Scientist: The binder covers a surface where a partly hydrophobic helix lies beside strands with polar and charged side chains. The target is a PEP-CTERM sorting domain-containing protein from an Alphaproteobacteria bacterium, and the binder is a helical minibinder of 73 residues.

Target: MYLKSRLPGVMPRALAPRRLMAVFGAVLISAVMSQGAQALVIDPAVDAPDLTGTNTGNAQILLDIAGTIGSATELYKQNVGGPEVGSLAGSYETTFANTASDPMDATITYVGGQIVGPTAWLLVKDGNHDPAWYLYNLTALGWDGVDTIYAENFWPNQGAISHVSLFGSGPIDPPPDNPPVSEPATLGLLGSTMVALGFVARRRRG

Starting binder: QSFEGLSEEELEAAQRAANQTAIQNIRTELQAAREAPGGGNKEAEEFEKDLIDIVKKTKNPEIVAGLIDILAN

Predicted structure:
């Protein structure tokens, strides 16, 4: 029953009241986590959108979300079957998964350069379904501008994502020393543990 | 505390700023539609029809003025 394996979204803000047992392995585990072991999974069946709507026209949608996103500008947009656009088109790539005839899934991957932030929003739009679009506050979900976004299971009976967009308060530089990596988290953990142990051993002998 | 009740004047100013950003986002999207390979003219025409429909329906004069400026370019 509780096997909704949206694990990447578990960590962000729910951790504040836990003392973060961070005290025990925090140095090592935090280093591994900060090296891109995380991704953000968004599924409209389990993650409440900040706003949805029924208008299908792109211009009307931009007006419909204006009161929610405020001064955030559209920095990145990927149309299914079309080009990437926006000032950060070079910073992200999007792939779509077609499971029958049309995509239900979009994977937005950081590939370098400036990022959307410090505030960020995700719009997932279809051409003709109800709701016609979903809006998510990526900042409230803990997105850091570089973690991969897995937008999954949108319109599951039909699967017709037409585009995705990222809105933000500005382009900013990415966090230092945290490039996106495709390695399993296990390798990142092992490498960080070995480095930390090396520091401790050297200082105690030195 | 990070936020207190905004005055009516402050809320109106924030909404005007958000509307101006939305108008700029719309301008950027129409420009991208006009430049799209293969189908840019048809996609741009559909976008322009959406703008005209909004102008007919909205009562916000700032939005009307912004959209008319976009259509005139």
């Amino acid at each position: 029953m509780y096997l909704k394996s949206r694990l990447p979204g578990v960590m962000p803000r729910a951790l504040a009241p836990r003392r973060l047992m961070a005290v025990f392995g925090a140095v090592l585990i935090s280093a591994v986590m900060s090296q891109g072991a995380q991704a953000l999974v968004i599924d409209p069946a389990v993650d409440a959108p900040d706003l949805t709507g029924t208008n299908t026209g792109n211009a009307q949608i931009l007006l419909d979300i204006a009161g929610t996103i405020g001064s955030a500008t559209e920095l990145y947009k990927q149309n299914v079957g079309g080009p990437e656009v926006g000032s950060l088109a070079g910073s992200y790539e999007t792939t779509f998964a077609n499971t029958a005839s049309d995509p239900m899934d979009a994977t937005i991957t950081y590939v370098g350069g400036q990022i959307v932030g410090p505030t960020a929003w995700l719009l997932v739009k279809d051409g003709n379904h109800d709701p016609a679009w979903y809006l998510y506050n990526l900042t409230a979900l803990g997105w850091d501008g570089v973690d991969t976004i897995y937008a999954e299971n949108f319109w599951p009976n039909q699967g017709a994502i037409s585009h995705v967009s990222l809105f933000g308060s500005g382009p900013i530089d990415p966090p230092p020393d945290n490039p996106p990596v495709s390695e399993p988290a296990t390798l990142g953990l092992l490498g960080s543990t070995m480095v930390a142990l090396g520091f401790v051993a050297r200082r105690r002998r030195g | 505390q990070s936020f207190e009740g905004l005055s009516e004047e402050e809320l109106e100013a924030a909404q005007r700023a958000a509307n101006q950003t939305a108008i700029q986002n719309i301008r950027t999207e129409l420009q991208a539609a006009r430049e799209a390979p293969g189908g840019g003219n048809k996609e741009a025409e559909e976008f322009e029809k959406d703008l005209i429909d909004i102008v007919k329906k909205t009562k916000n004069p700032e939005i009307v003025a912004g959209l008319i400026d976009i259509l005139a370019n």

Colleague: Every structure and binding outcome here comes from computation, not measurement. Each mutant is compared with the parent, the best design so far.

Scientist: Binder E29 lies against target L62 and E74 and forms a salt bridge with K77, while binder L67 has no lasting contact. What's the predicted outcome of E29->W/L67->A?

Colleague: A large reduction. The tryptophan adds contact with target N58 and H163 but cannot form the salt bridge. That loss may matter, though trimming the leucine could also loosen the binder's fold.

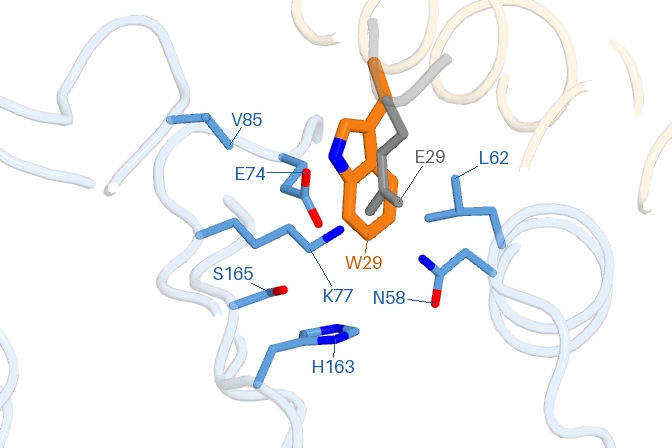
E29->W near target L62, E74, K77 and H163, with the old side chain gray, the new one orange and target residues blue. In every panel, a dashed line is a polar contact in that particular model; some don't hold up in repeat predictions, and the text doesn't count them.

Scientist: Binder T21 meets target S71 and T73. Binder I54 rests on target A59, Q60 and L63, and binder I63 also touches that leucine. Might T21->L/I54->V/I63->Y make a weaker binder?

Colleague: Yes, far weaker by prediction, with no reliable docking. Shrinking one neighbor of target L63 while enlarging another could spoil the fit, but no swap can be singled out.

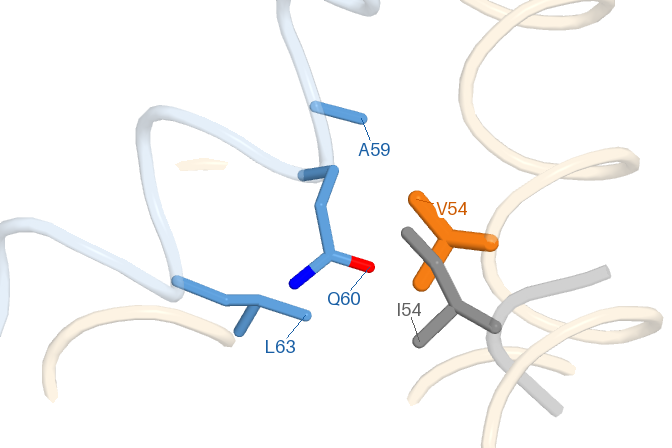
I54->V beside target A59, Q60 and L63.

Scientist: Binder F47 contacts target N58 and A59, and E29 still pairs with target K77. Is E29->D/F47->I harmful or helpful to the complex?

Colleague: Helpful, in the model, so this becomes the parent. D29 keeps the salt bridge but leaves target L62, and I47 makes no lasting contact. Elsewhere, binder A22 meets target L63, binder E43 pairs with K77, and binder D50 hydrogen-bonds to the backbone of N58. The smaller side chains may let the helices settle closer.

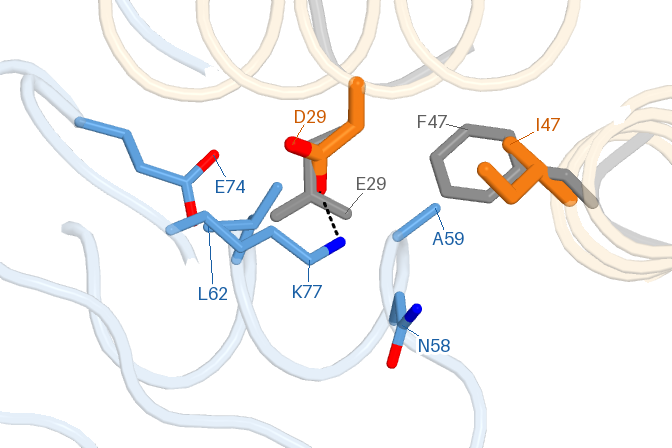
E29->D/F47->I with target N58, A59, L62, E74 and K77.

Scientist: Binder A18 sits against target A66 and G70. Binder N25 touches target L62, T73 and E74, bonding to E74's backbone, and binder E43 has that new salt bridge. What's the verdict on A18->G/N25->R/E43->F?

Colleague: Unfavorable: weaker predicted binding. G18 only grazes the target, and R25 trades the backbone bond for a salt bridge with E74. The binder shifts, and neither F43 nor D29 pairs with target K77. The new charge pair apparently cannot repay those losses.

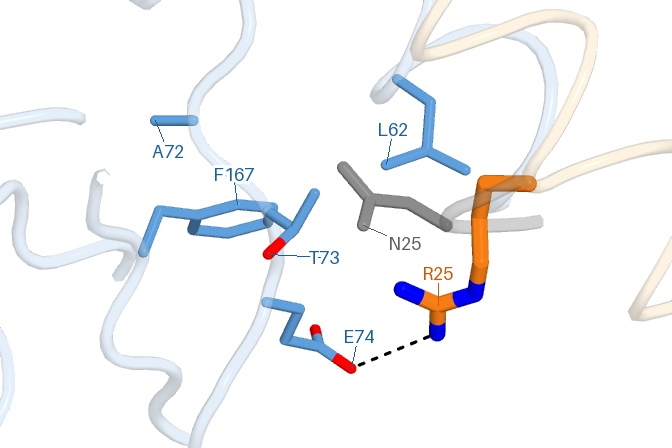
N25->R among target L62, A72, T73, E74 and F167.

Scientist: Binder A36, in a loop, just brushes target P83, while binder L11 and T58 have no regular contact. What's the outcome of L11->K/A36->Q/T58->S?

Colleague: A predicted improvement, and all three carry into the new parent. Q36 now rests against target P83, while binder K11 and S58 stay off the interface. Glutamine's longer reach plausibly helps, though the other swaps could act through the fold.

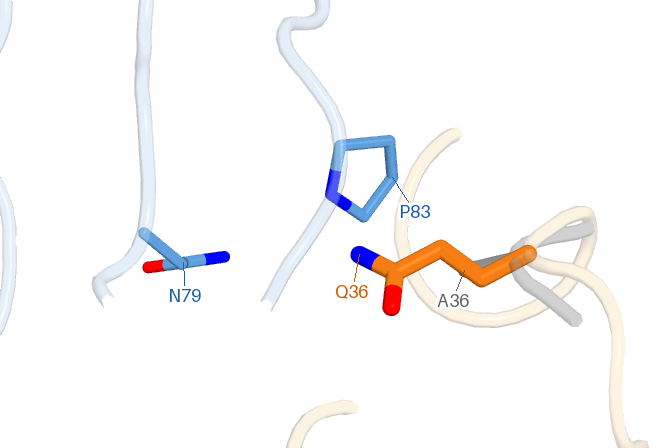
A36->Q near target N79 and P83.

Scientist: Binder I54 still covers target A59, Q60 and L63, and binder I70 has no persistent contact. I wonder whether I54->V/I70->V weakens binding.

Colleague: Yes, it is predicted to be weaker. V54 keeps only target Q60, although binder L51 picks up A59. Valine, a carbon shorter, probably covers the hydrophobic patch less well. Binder V70 remains off the interface but could contribute indirectly.

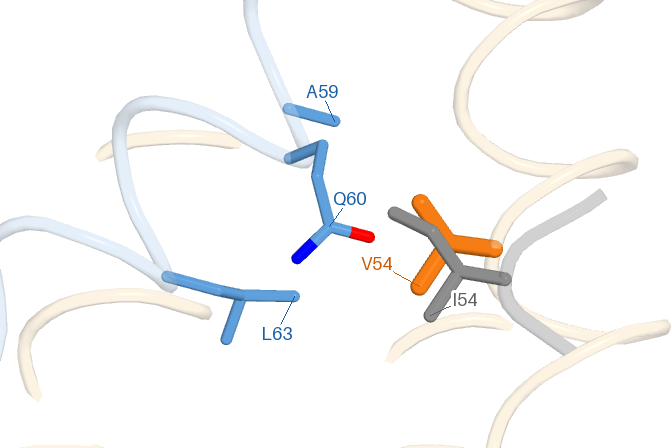
I54->V with target A59, Q60 and L63.

Scientist: In this parent, binder N25 bonds to the backbone of target A72 and E74, and binder D50 to that of N58, A59 and Q60. Binder A18 still meets target A66 and G70. Is A18->Q/N25->H/D50->E harmful or helpful?

Colleague: Very harmful, by prediction. Yet H25 and E50 keep those hydrogen bonds, H25 adds target F167, and Q18 adds G67. The contacts don't explain the drop.

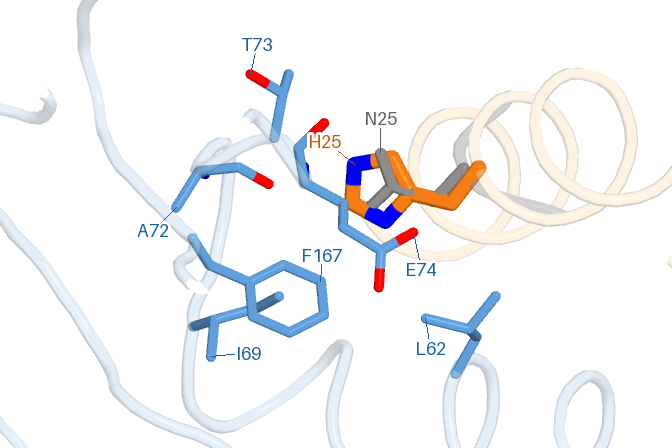
N25->H amid target L62, A72, T73, E74 and F167.

Scientist: Binder D29 pairs with target K77 but sits near the like-charged E74, and binder I63 touches target L63. What's the verdict on D29->K/I63->A?

Colleague: Strongly unfavorable: much weaker predicted binding, with no dependable placement. Lysine might suit target E74, but it would face K77 with the same charge. Alanine also takes hydrophobic surface away from target L63, so either swap could be responsible.

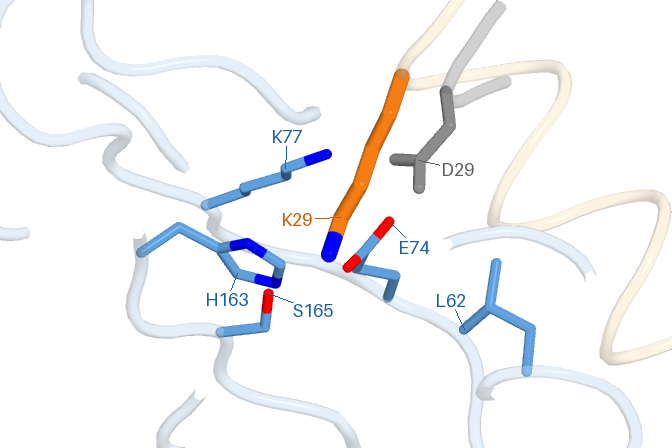
D29->K overlaid on the parent's pose, near target L62, E74 and K77.

Scientist: Binder A22 touches target L63. Binder D29 and E43 both pair with target K77, and E43 also hydrogen-bonds to N79. What's the outcome of A22->L/D29->P/E43->D?

Colleague: A steep predicted reduction, and the model cannot place the binder with confidence. Proline removes a charge and tends to break helices, leucine may crowd the target helix, and aspartate may fall short of glutamate's partners.

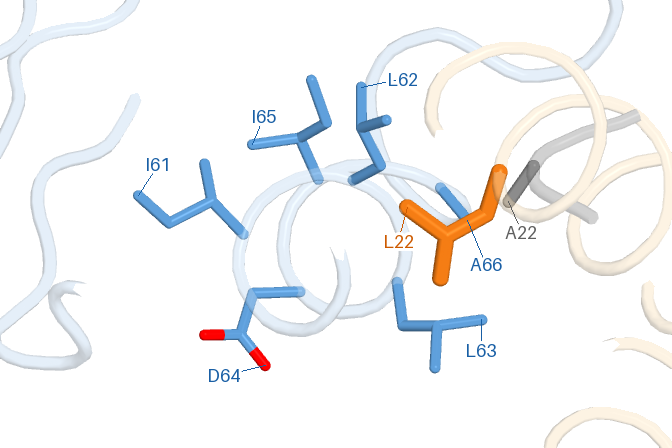
A22->L overlaid on the parent's pose, beside target L62, L63 and A66.

Scientist: Take binder A22 on target L63 again, with N25 on the strand backbone and E43 on K77 and N79. Does A22->E/N25->Y/E43->Q make a weaker binder?

Colleague: Yes, much weaker in the prediction, and its position is uncertain. Plausibly, glutamate is poorly tolerated against a leucine and tyrosine is too large for asparagine's spot. Glutamine can still hydrogen-bond but offers no charge for target K77.

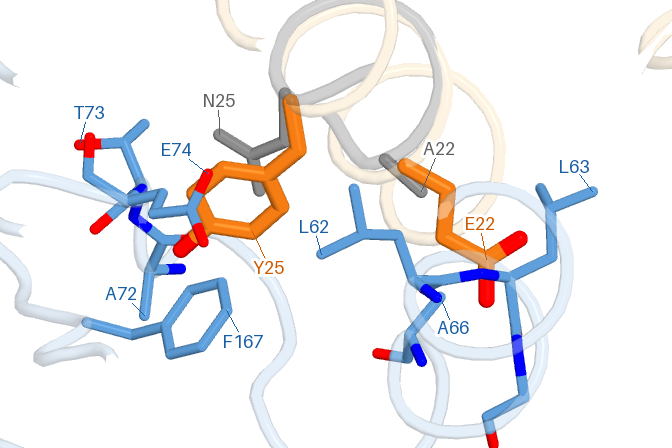
A22->E/N25->Y overlaid on the parent's pose, with target L62, L63, A72, T73 and E74.

Scientist: Binder Q15 skims target A66 and G67, D29 pairs with target K77, and I54 lies on the A59, Q60 and L63 patch. Is Q15->R/D29->V/I54->V harmful or helpful?

Colleague: Severely harmful, as computed, with no trustworthy arrangement. Valine at 29 cannot form the salt bridge, and valine at 54 has already appeared in weaker mutants, though never alone. The arginine's part is unclear.

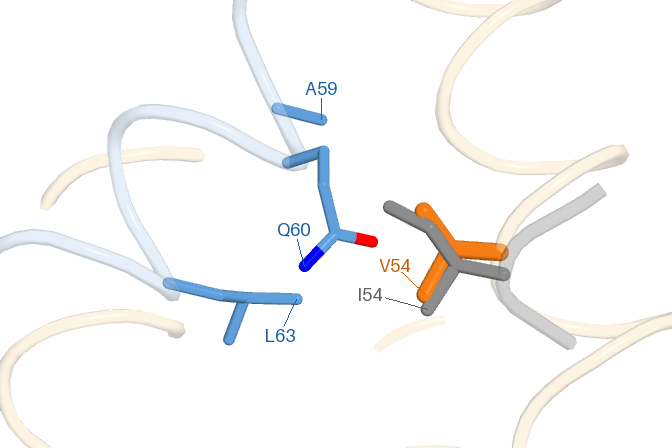
I54->V next to target A59, Q60 and L63.

Scientist: Binder I26 nestles against target A59, L62 and L63. Binder D29 holds K77, and D50 bonds to the backbone from N58 to Q60. What's the verdict on I26->K/D29->R/D50->S?

Colleague: Very unfavorable: far weaker predicted binding and no settled docking. Lysine would put a charge into the hydrophobic patch, and arginine could repel target K77. Serine also lacks aspartate's negative charge, which generally suits the exposed backbone NH groups at the start of a helix.

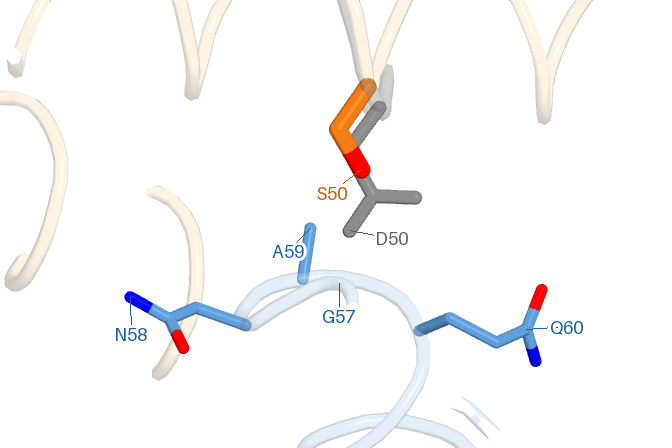
D50->S overlaid on the parent's pose, near target G57, N58, A59 and Q60.

Scientist: Three binder alanines touch the target: A18 at A66 and G70, A22 at L63, and A32 at V85. What's the outcome of A18->L/A22->F/A32->D?

Colleague: A large predicted reduction, without a credible position for the binder. Leucine and phenylalanine may hold the helices apart where alanine lets them approach, and aspartate puts a charge against a valine.

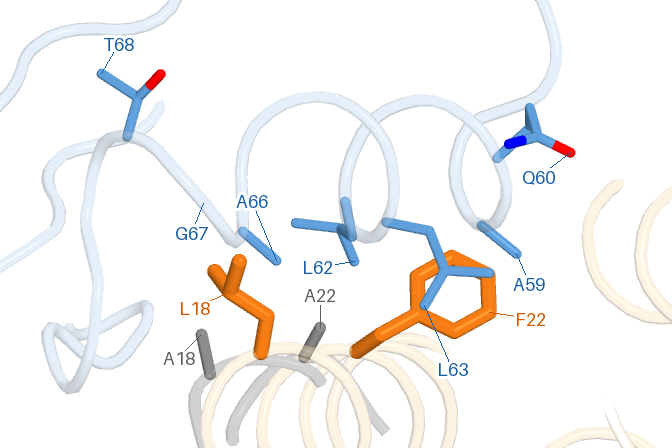
A18->L/A22->F overlaid on the parent's pose, along target L62, L63, A66 and G67.

Scientist: Binder Q15 makes only glancing contact with target A66 and G67. Binder N25 lies against target L62 and T73 while bonding to the backbone of A72 and E74. Could Q15->L/N25->S weaken binding?

Colleague: Yes, the predicted loss is large. L15 meets target G67, but S25 loses the backbone bonds and only brushes L62. Binder D29 also lets go of target K77, and A32 of V85. This suggests asparagine anchors that stretch of helix, although the leucine swap comes with it.

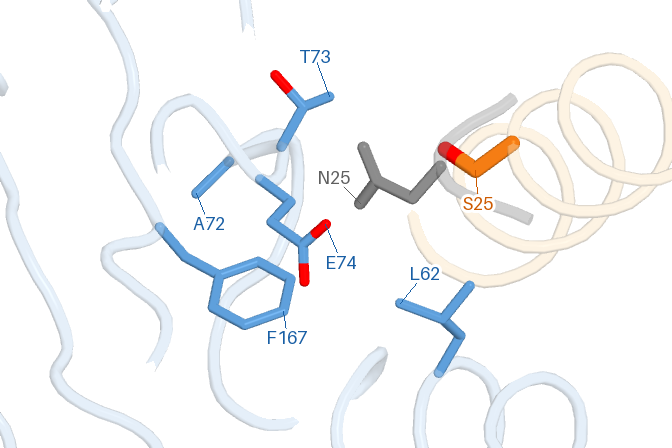
N25->S with target L62, A72, T73, E74 and F167.

Scientist: Binder A22 and I54 both touch target L63, and N25 has its backbone bonds. Is A22->D/N25->D/I54->W harmful or helpful?

Colleague: Very harmful, according to the model, which finds no convincing complex. D25 resembles asparagine in shape but lacks its hydrogen-bond donor and brings negative charge near target E74. A charge at 22 and a bulky ring at 54 could both disturb the hydrophobic patch.

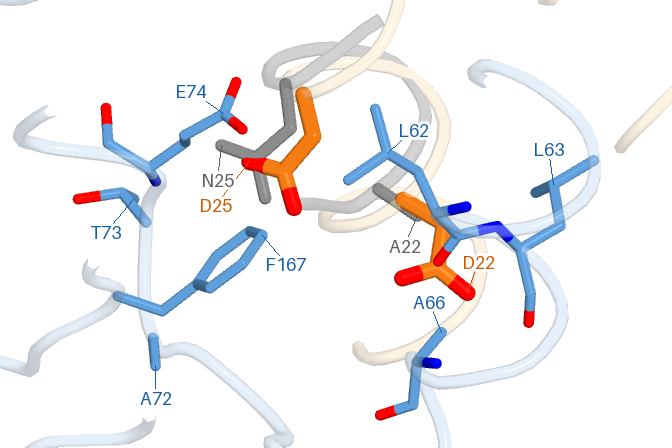
A22->D/N25->D overlaid on the parent's pose, among target L62, L63, A72, T73 and E74.

Scientist: Which design comes out best overall?

Colleague: The one carrying L11->K/E29->D/A36->Q/F47->I/T58->S. It is predicted to bind better than the start, with a confidently modelled interface.

Final binder: QSFEGLSEEEKEAAQRAANQTAIQNIRTDLQAAREQPGGGNKEAEEIEKDLIDIVKKSKNPEIVAGLIDILAN

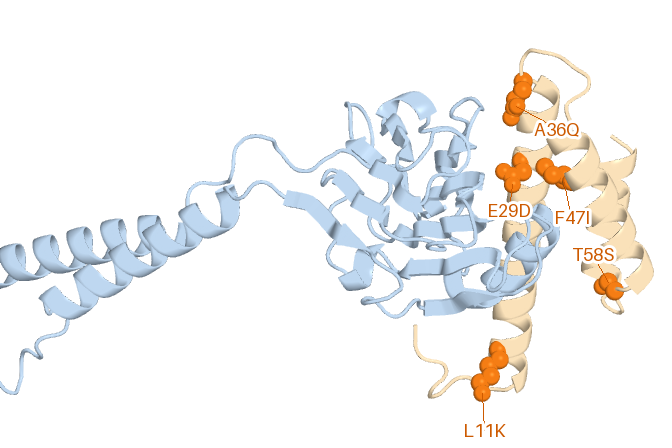
The whole final complex, with the target pale blue, the binder pale orange and side chains that differ from the start as orange spheres.

Scientist: So what does this target want from a binder?

Colleague: The predictions favor a close hydrophobic fit around target A59, L62 and L63, supplied by binder I26, I54 and I63, with small alanines at 18 and 22. Polar anchors surround it: binder N25 on the backbone of target A72 and E74, D50 on the backbone from N58 to Q60, and the acidic D29 and E43 beside K77. At the edge, binder A32 meets target V85 and Q36 reaches P83.

They disfavor bulk or charge at those alanines, charge in the hydrophobic patch, a smaller or much larger residue at 54, replacing N25, and losing the acids near target K77. Every mutant combines swaps, so these preferences are inferences, and extra contacts alone do not guarantee better predicted binding.